The starting design is an 81-residue minibinder that lays its first helix across its target, a DUF6096 family protein from Eubacteriales. Every structure and binding effect described here is a computational prediction, and none comes from experiment.

Target sequence: MNYTKFNVGEKELKLRLDTKNTVALEKVLGTNPVNELMKCAGGQMPSFDFISATLHASLQKFEHGYTMQKVYDLMDEAIEEGKDLADFIPMLMDVFQVSGLLPKEDKDQDPKLTLVKE

Starting binder: MRRRRRRRRRRRRRRMIRKLRRWYDIMVYFFRLMYRRYLRMIEEHPEDKEEIEEEFEEFYEKFKKGVREILRLIRELEREE

Predicted starting complex, target first:
């Protein structure tokens, strides 16, 4: 599957970062989008600015007419439907995987996480 | 009246525990992806190995600290029930 599905209300939107929109996103963020996700390492959720800009860039390949304001409206609609802001993060990570910015997860070859003891 | 207030507090507490567990799962998923990225970077850019390892070690220490805090908060909320 070459895109991530984003369902809001009765809409089913297709998300993917192509090269053009990845470059545009980097300019808006001032850094590589993967670096922005790395800030989550300490358990802090990424900013609304990062989430909305990434969602906006991810809509441009397959969808039409999504300005930043309409992206804010989409996020508000999703939240009103009961989504947590944290729910956007796994969706964006899947966008990065289908777009080639992150490798796809392979649980058979990934090391088992030795969870923090003490 | 008092019974309703206790039920509302218990529901809020359980909801918070569920949100923290979901965030924990998200962090673990993110770690798995970043670990695979780290391995790929080492393989593709062996000339930068030392820098790549240092960056990942910093990320991993922050990740461990974040997970510890989330688990601590979950345990505290579970004791209050």
């Amino acid at each position: 599957m070459n895109y991530t599905k984003f369902n809001v209300g009765e809409k089913e939107l297709k998300l993917r970062l192509d090269t053009k929109n990845t470059v545009a996103l980097e300019k808006v963020l001032g850094t590589n989008p993967v670096n922005e996700l790395m800030k989550c390492a300490g358990g802090q959720m990424p900013s609304f600015d990062f989430i909305s800009a990434t969602l906006h860039a991810s809509l441009q390949k397959f969808e039409h007419g999504y300005t930043m304001q309409k992206v804010y409206d989409l996020m508000d609609e999703a939240i009103e439907e009961g989504k947590d802001l944290a729910d956007f993060i796994p969706m964006l990570m899947d966008v990065f995987q289908v777009s080639g910015l992150l490798p796809k997860e392979d649980k058979d070859q990934d090391p088992k996480l030795t969870l923090v003891k003490e | 009246m008092r019974r309703r207030r206790r039920r509302r507090r218990r529901r809020r507490r359980r909801r918070m525990i569920r949100k923290l567990r979901r965030w924990y799962d998200i962090m673990v998923y993110f770690f798995r992806l970043m670990y695979r990225r780290y391995l790929r970077m080492i393989e593709e850019h062996p000339e930068d190995k030392e820098e790549i390892e240092e960056e990942f070690e910093e990320f991993y220490e922050k990740f461990k600290k974040g997970v510890r805090e989330i688990l601590r908060l979950i345990r505290e909320l579970e004791r209050e029930e």

Along helix 1, binder R22 forms a salt bridge with target D87. Binder W23 hydrogen-bonds to the backbone of target G43 and lies against M45 and I89. Binder I26 meets target A86, I89 and P90, while binder F30 sits among target L37, M38, C40 and M93. Binder Y29 hydrogen-bonds to target Q97, and binder R32 pairs with target E105. Helix 2 reaches target A41 through binder F59 and F63. This design is our initial lead.

## Mutant 1: W23R+K62A

If W23R+K62A is made, binding to the target is predicted to be poorer. The mutant cannot be placed reliably, so we reason from what it removes. Arginine puts a flexible, charged chain where the binder's W23 ring covered target G43, M45 and I89, and alanine shortens binder K62, which grazed target A41 and G42. Losing the ring is a plausible cost, but the two effects cannot be separated. The starting design remains the current lead.

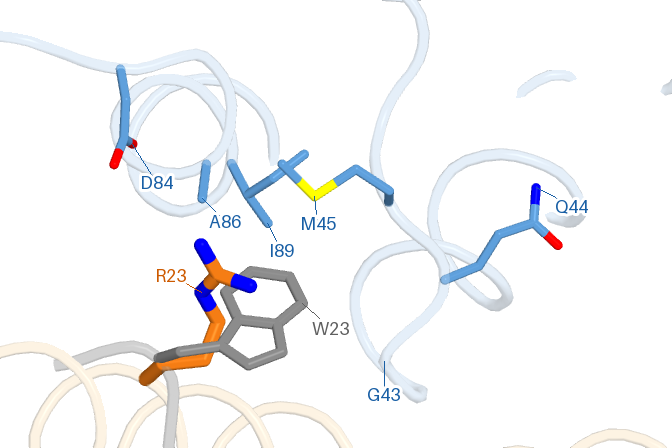
W23R beside target G43, M45 and I89, with the old side chain gray, the new one orange and target residues blue. The close-ups each come from a single predicted structure, whose polar contacts are dashed; some don't hold up in repeat predictions, and the text doesn't count them.

## Mutant 2: F59T+K64L

When binding is examined for F59T+K64L, the result is a large predicted gain over the current lead. On helix 2, binder F59 rested against target A41, whereas the smaller threonine has no lasting contact. Binder K64 had no regular partner, and leucine only brushes target V116. Elsewhere, binder I26 gains packing against target C40. The new side chains' own contacts do not explain the gain, although the pair may let helix 1 settle differently. This mutant becomes the current lead.

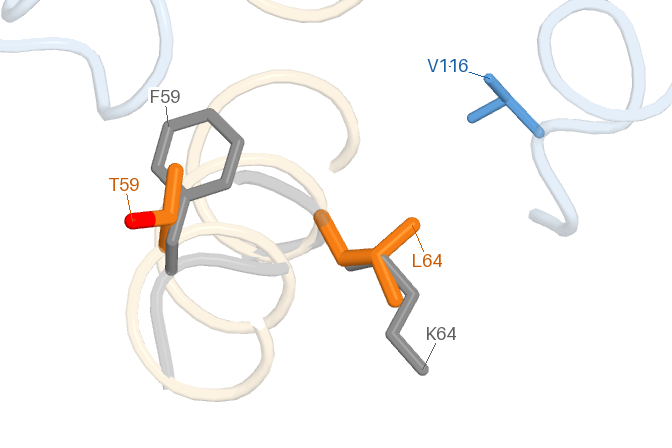
F59T+K64L with target V116, the old binder laid onto the new pose.

## Mutant 3: W23L+M34Y

Once W23L+M34Y is introduced, the modelled interaction weakens greatly. In the current lead, binder W23 spreads over target C40, G43, Q44 and M45; leucine leaves that surface and meets target A86. At binder position 34, tyrosine keeps methionine's contact with target M38. Leucine may be too small to cover the target loop, or tyrosine too bulky for its place. Neither substitution is kept.

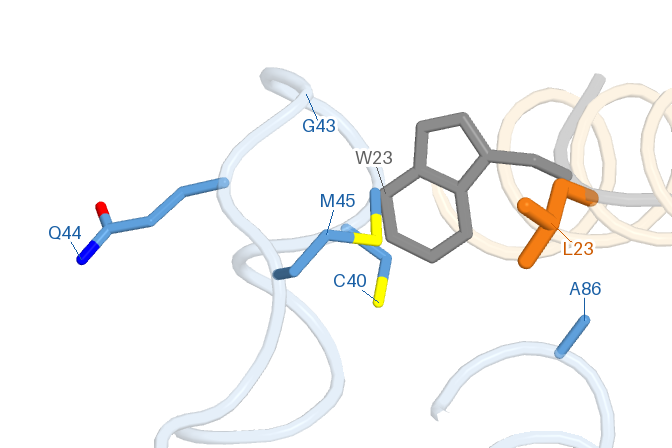
W23L with target C40, G43, Q44, M45 and A86.

## Mutant 4: F30L+R32H

F30L+R32H is a large predicted loss for binding. Binder F30 fills a hydrophobic patch made of target L37, M38, C40, A41, M93 and L102, and leucine no longer reaches M38 or L102. Binder R32 only skimmed target D106, while histidine lies against target L113. Other contacts shift too, and the salt bridge from binder K19 to target D84 disappears. An underfilled patch is a reasonable inference, though R32H may contribute. The current lead stands.

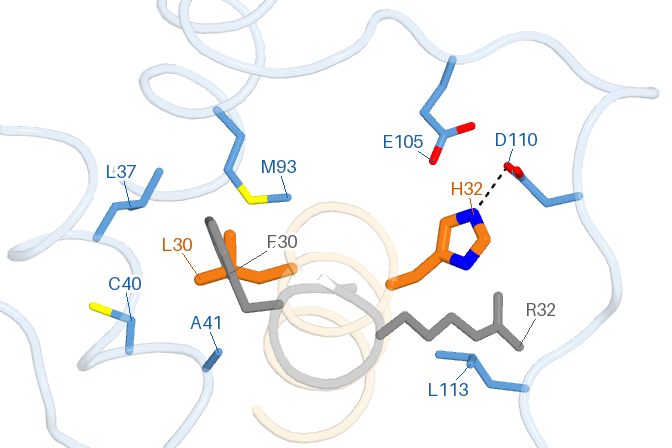
F30L+R32H with target L37, C40, A41, M93 and L113.

## Mutant 5: I26T

Owing to I26T, the complex is expected to weaken. Binder I26 nestles against target C40, I89, P90 and M93, all of which threonine only just reaches. Both side chains are beta-branched, but threonine is shorter and brings a hydroxyl into nonpolar surroundings, which probably accounts for the loss. New contacts elsewhere, including a hydrogen bond from binder K19 to the backbone of target G82, do not compensate. We keep isoleucine.

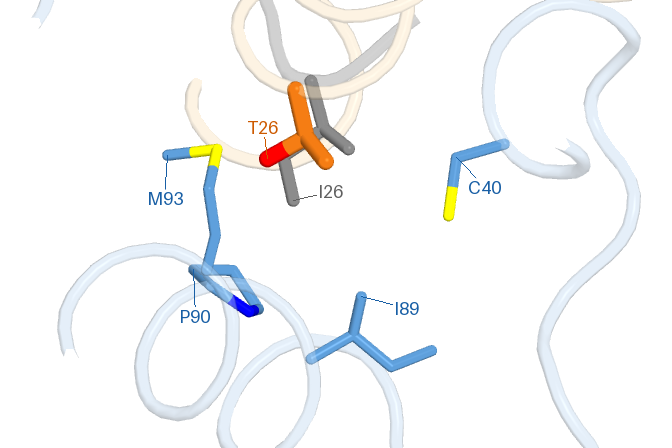
I26T with target C40, I89, P90 and M93.

## Mutant 6: E53D+R72E

If E53D+R72E is made, predicted binding is comparable to that of the current lead. Both positions lie on binder helix 2, and neither holds a contact with the target before or after. That presumably explains why shortening one acidic side chain and reversing another residue's charge has so little effect. The pair is not carried forward.

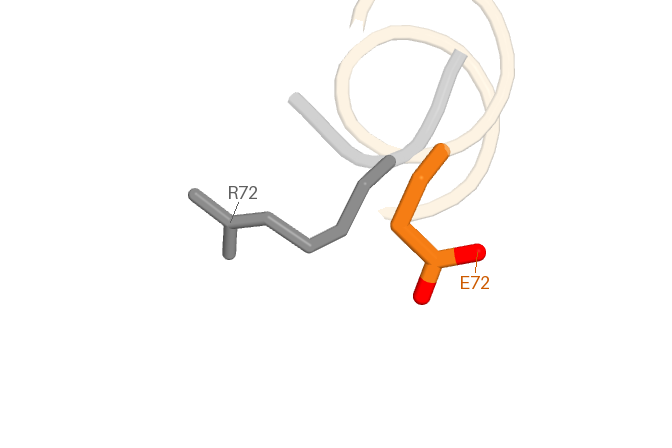
R72E, with no target residue near enough to be drawn.

## Mutant 7: F30L+F31L

For F30L+F31L, computed binding shows a large loss relative to the current lead. Binder F30 occupied the patch around target M38 and M93, and binder F31 lay against target L113. No dependable arrangement emerges for the mutant. Leucine is still hydrophobic, so the loss suggests that ring size or shape matters. Both mutants containing F30L fare badly, although each carries a second substitution. Both phenylalanines stay.

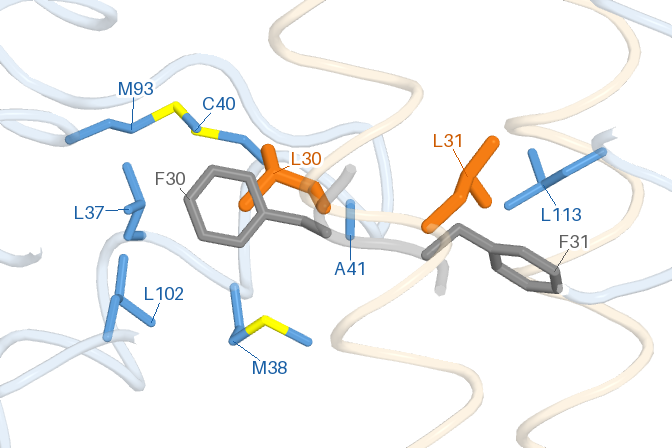
F30L+F31L with target L37, M38, M93, L102 and L113.

## Mutant 8: R36H

Once R36H is introduced, the predicted interaction weakens. Binder R36, on helix 1, makes glancing contact with target D106, and histidine finds no consistent partner. Arginine's length and positive charge may suit this stretch of the target, which includes the acidic E105, D106 and D108, better than a short, mostly neutral ring does. So faint a contact makes that explanation tentative. Arginine is retained.

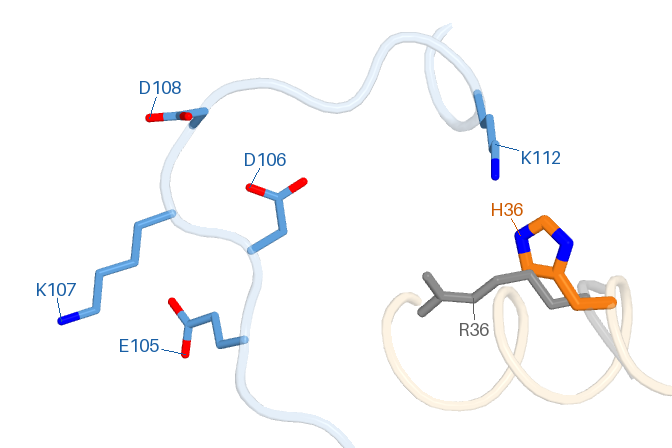
R36H with target E105, D106, K107, D108 and K112.

## Mutant 9: R15D+M27Y

R15D+M27Y is computed to be a large loss for binding. Binder R15 has no stable target contact, whereas binder M27 lies against target G43. Contact with glycine means a close approach to the backbone, which a rigid tyrosine ring may manage less well than flexible methionine. The mutant's placement is uncertain, however, and the charge reversal could also matter. The current lead is unchanged.

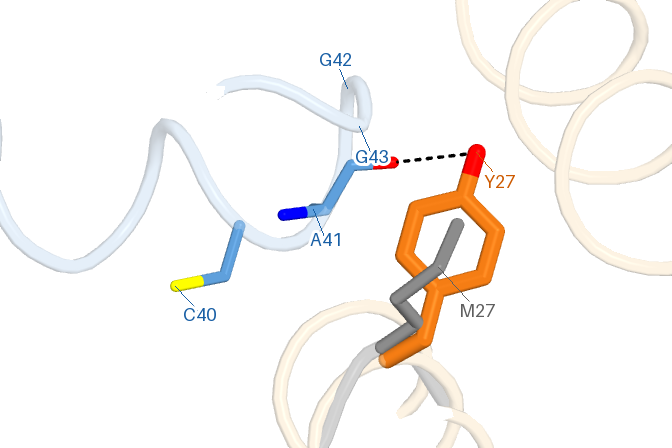
M27Y with target C40, A41, G42 and G43.

## Mutant 10: R37P+L64M

Owing to R37P+L64M, the modelled complex weakens sharply. Binder R37 hydrogen-bonds to target N35, and proline loses that contact. Proline also lacks the backbone NH that a helix uses for hydrogen bonding, so it may distort helix 1. At binder position 64, methionine gives up leucine's light touch on target V116. Chemistry points toward the proline, though this pair cannot establish it. We keep neither.

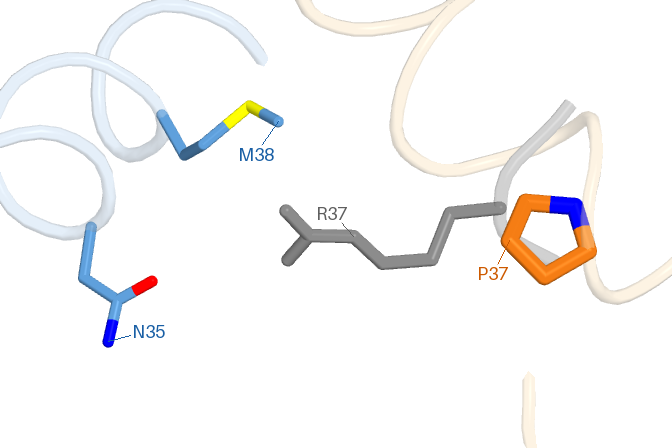
R37P with target N35 and M38.

## Mutant 11: L64E

If L64E is made, binding is expected to stay about the same. Binder L64 only grazes target V116, and glutamate makes no lasting contact. Since an acidic side chain serves about as well as a hydrophobic one, leucine's contact is unlikely to explain the earlier gain from F59T+K64L. The current lead keeps L64.

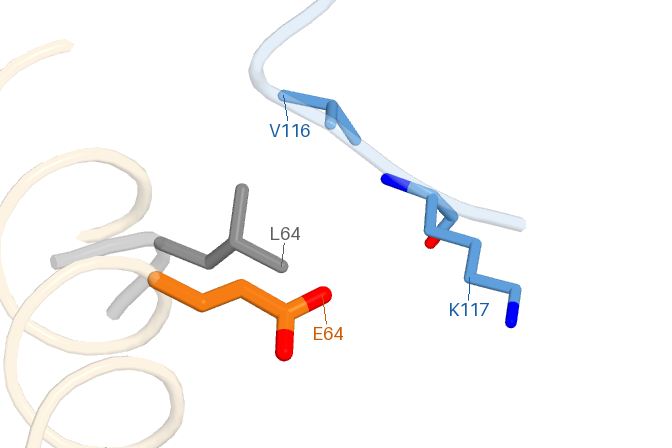
L64E with target V116 and K117.

## Mutant 12: K62T+R75H

Examining K62T+R75H gives a large loss in predicted binding against the current lead. Binder position 62 rests on target G42 as either lysine or threonine, and binder position 75 has no persistent contact in either form. Binder W23 does lose its packing against target Q44, but the contacts do not account for so large a drop. Both substitutions are set aside.

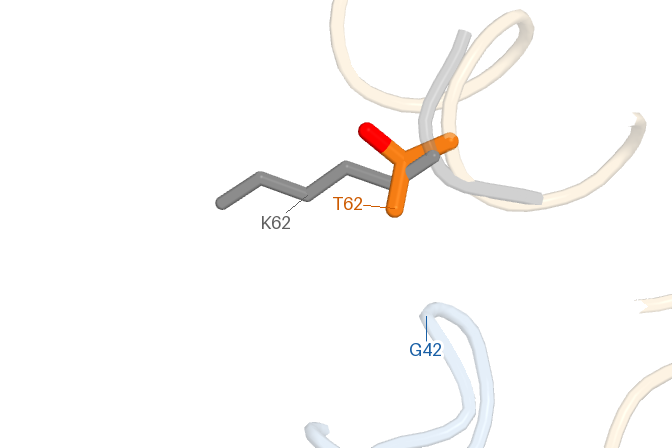
K62T with target G42.

## Mutant 13: I26K+R32M

Once I26K+R32M is introduced, the interaction is predicted to weaken severely. The mutant has no trustworthy bound position. Lysine would bring a charge to the site that binder I26 occupies among target C40, I89, P90 and M93, while methionine removes the charge of binder R32 near target D106. The cost of burying lysine would fit the I26T result, although R32M is not tested alone. The current lead stays.

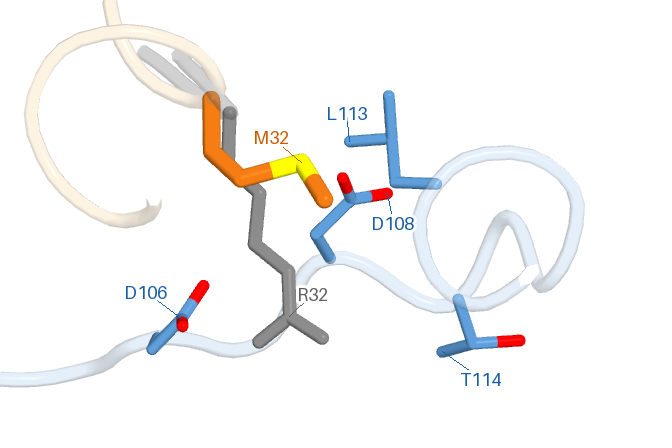
R32M with target D106, D108, L113 and T114, the mutant laid onto the earlier design's pose.

## Mutant 14: L33I+R68Y

L33I+R68Y is a predicted loss for binding. At binder position 33, isoleucine preserves leucine's contacts with target M38 and P103. Binder R68 hydrogen-bonds to the backbone of target K117 and lies against E118, whereas tyrosine merely skims target V116. Binder K62 also loses its packing on target G42. These lost helix 2 contacts may be responsible, though isoleucine's different branching could contribute. Neither substitution is adopted.

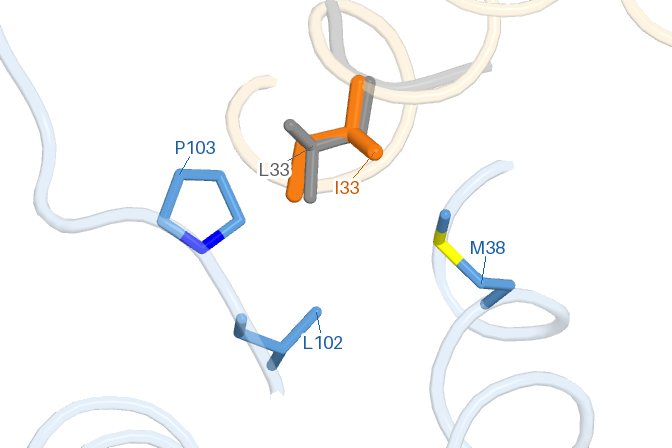
L33I with target M38, L102 and P103.

## Mutant 15: F30Q

Owing to F30Q, the computed complex becomes far weaker. This substitution isolates binder F30, whose ring contacts target L37, M38, C40, A41, M93 and L102. With glutamine, no reliable binding geometry is found. A polar amide probably pays to shed water here while replacing little of the ring's packing, which agrees with both F30L mutants. Phenylalanine remains.

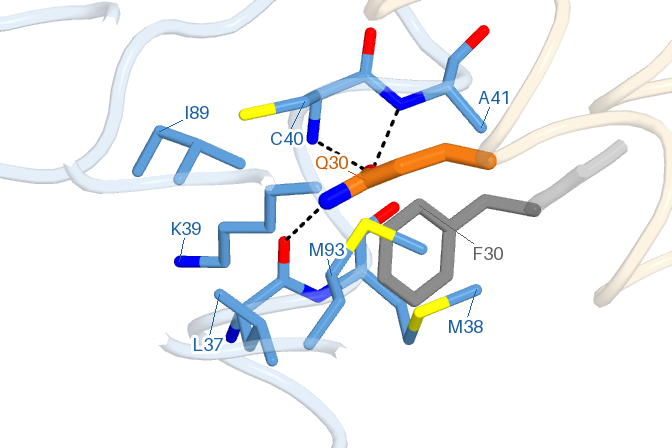
F30Q with target L37, M38, C40, A41 and M93.

## Mutant 16: M34A

If M34A is made, binding to the target is predicted to be better. Binder M34 presses against target M38, whereas alanine only lightly meets target M38 and A41. A contact, then, is not automatically a benefit. Alanine favors helix formation and has no flexible side chain to immobilize, and it may also relieve crowding beside the target helix. This mutant becomes the current lead.

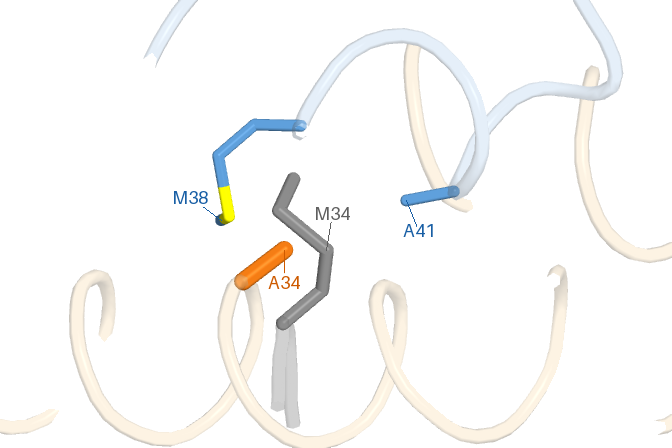
M34A with target M38 and A41.

## Mutant 17: F63H+V67T

When binding is computed for F63H+V67T, the result is a gain over the current lead. Binder F63 lay against target A41; histidine keeps a flat ring and forms a hydrogen bond to that residue's backbone. Binder V67 contacted target V116, which threonine no longer holds. Pairing with the target's backbone plausibly helps, but the credit belongs to the two substitutions together. Both are carried forward.

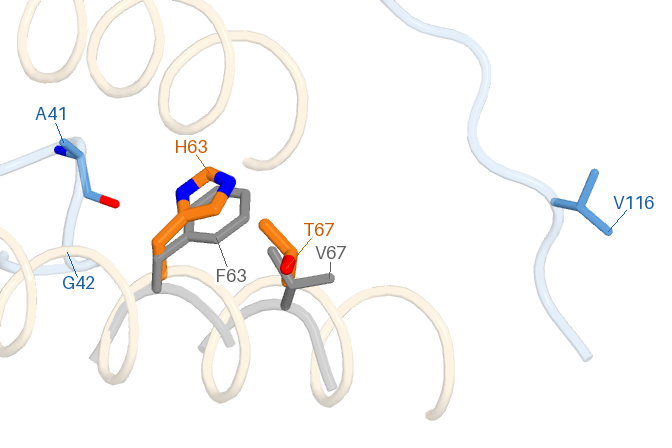
F63H+V67T with target A41, G42 and V116.

## The final design

The best design overall carries M34A+F59T+F63H+K64L+V67T. It is predicted to bind far better than the starting design, and its interface is modelled with confidence.

Final binder: MRRRRRRRRRRRRRRMIRKLRRWYDIMVYFFRLAYRRYLRMIEEHPEDKEEIEEEFEETYEKHLKGTREILRLIRELEREE

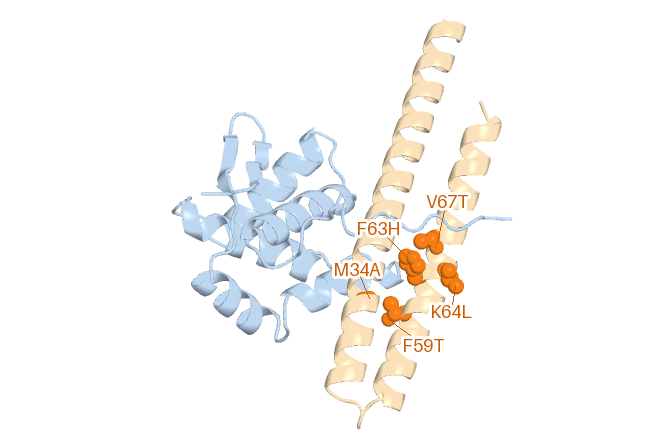
The whole final complex, with the target pale blue, the binder pale orange and the side chains that differ from the start as orange spheres.

## What this target wants

The predictions favor a hydrophobic face on binder helix 1: a large aromatic ring at position 30 for the patch around target M38 and M93, and a nonpolar side chain such as isoleucine at 26 against target I89 and P90. Single substitutions support both. Paired substitutions also point to tryptophan at binder position 23, covering the target loop from G43 to M45.

Polar contacts surround this core in the final model. Binder K19 pairs with target D84 and D87, and binder R22 with target D87, while binder Y29 and R37 hydrogen-bond to target Q97 and N35, respectively. Arginine is favored over histidine at binder position 36. Near target M38 and A41, the predictions prefer alanine to methionine at binder position 34. They also favor threonine at 59 and a hydrogen-bonding histidine at 63, though each arrives with a partner substitution. Binder positions 53, 64 and 72 tolerate acidic replacements.

The predictions argue against shrinking the core side chains or making them polar or charged. More tentatively, they discourage proline within helix 1 and the loss of binder R68's hydrogen bond to the target backbone.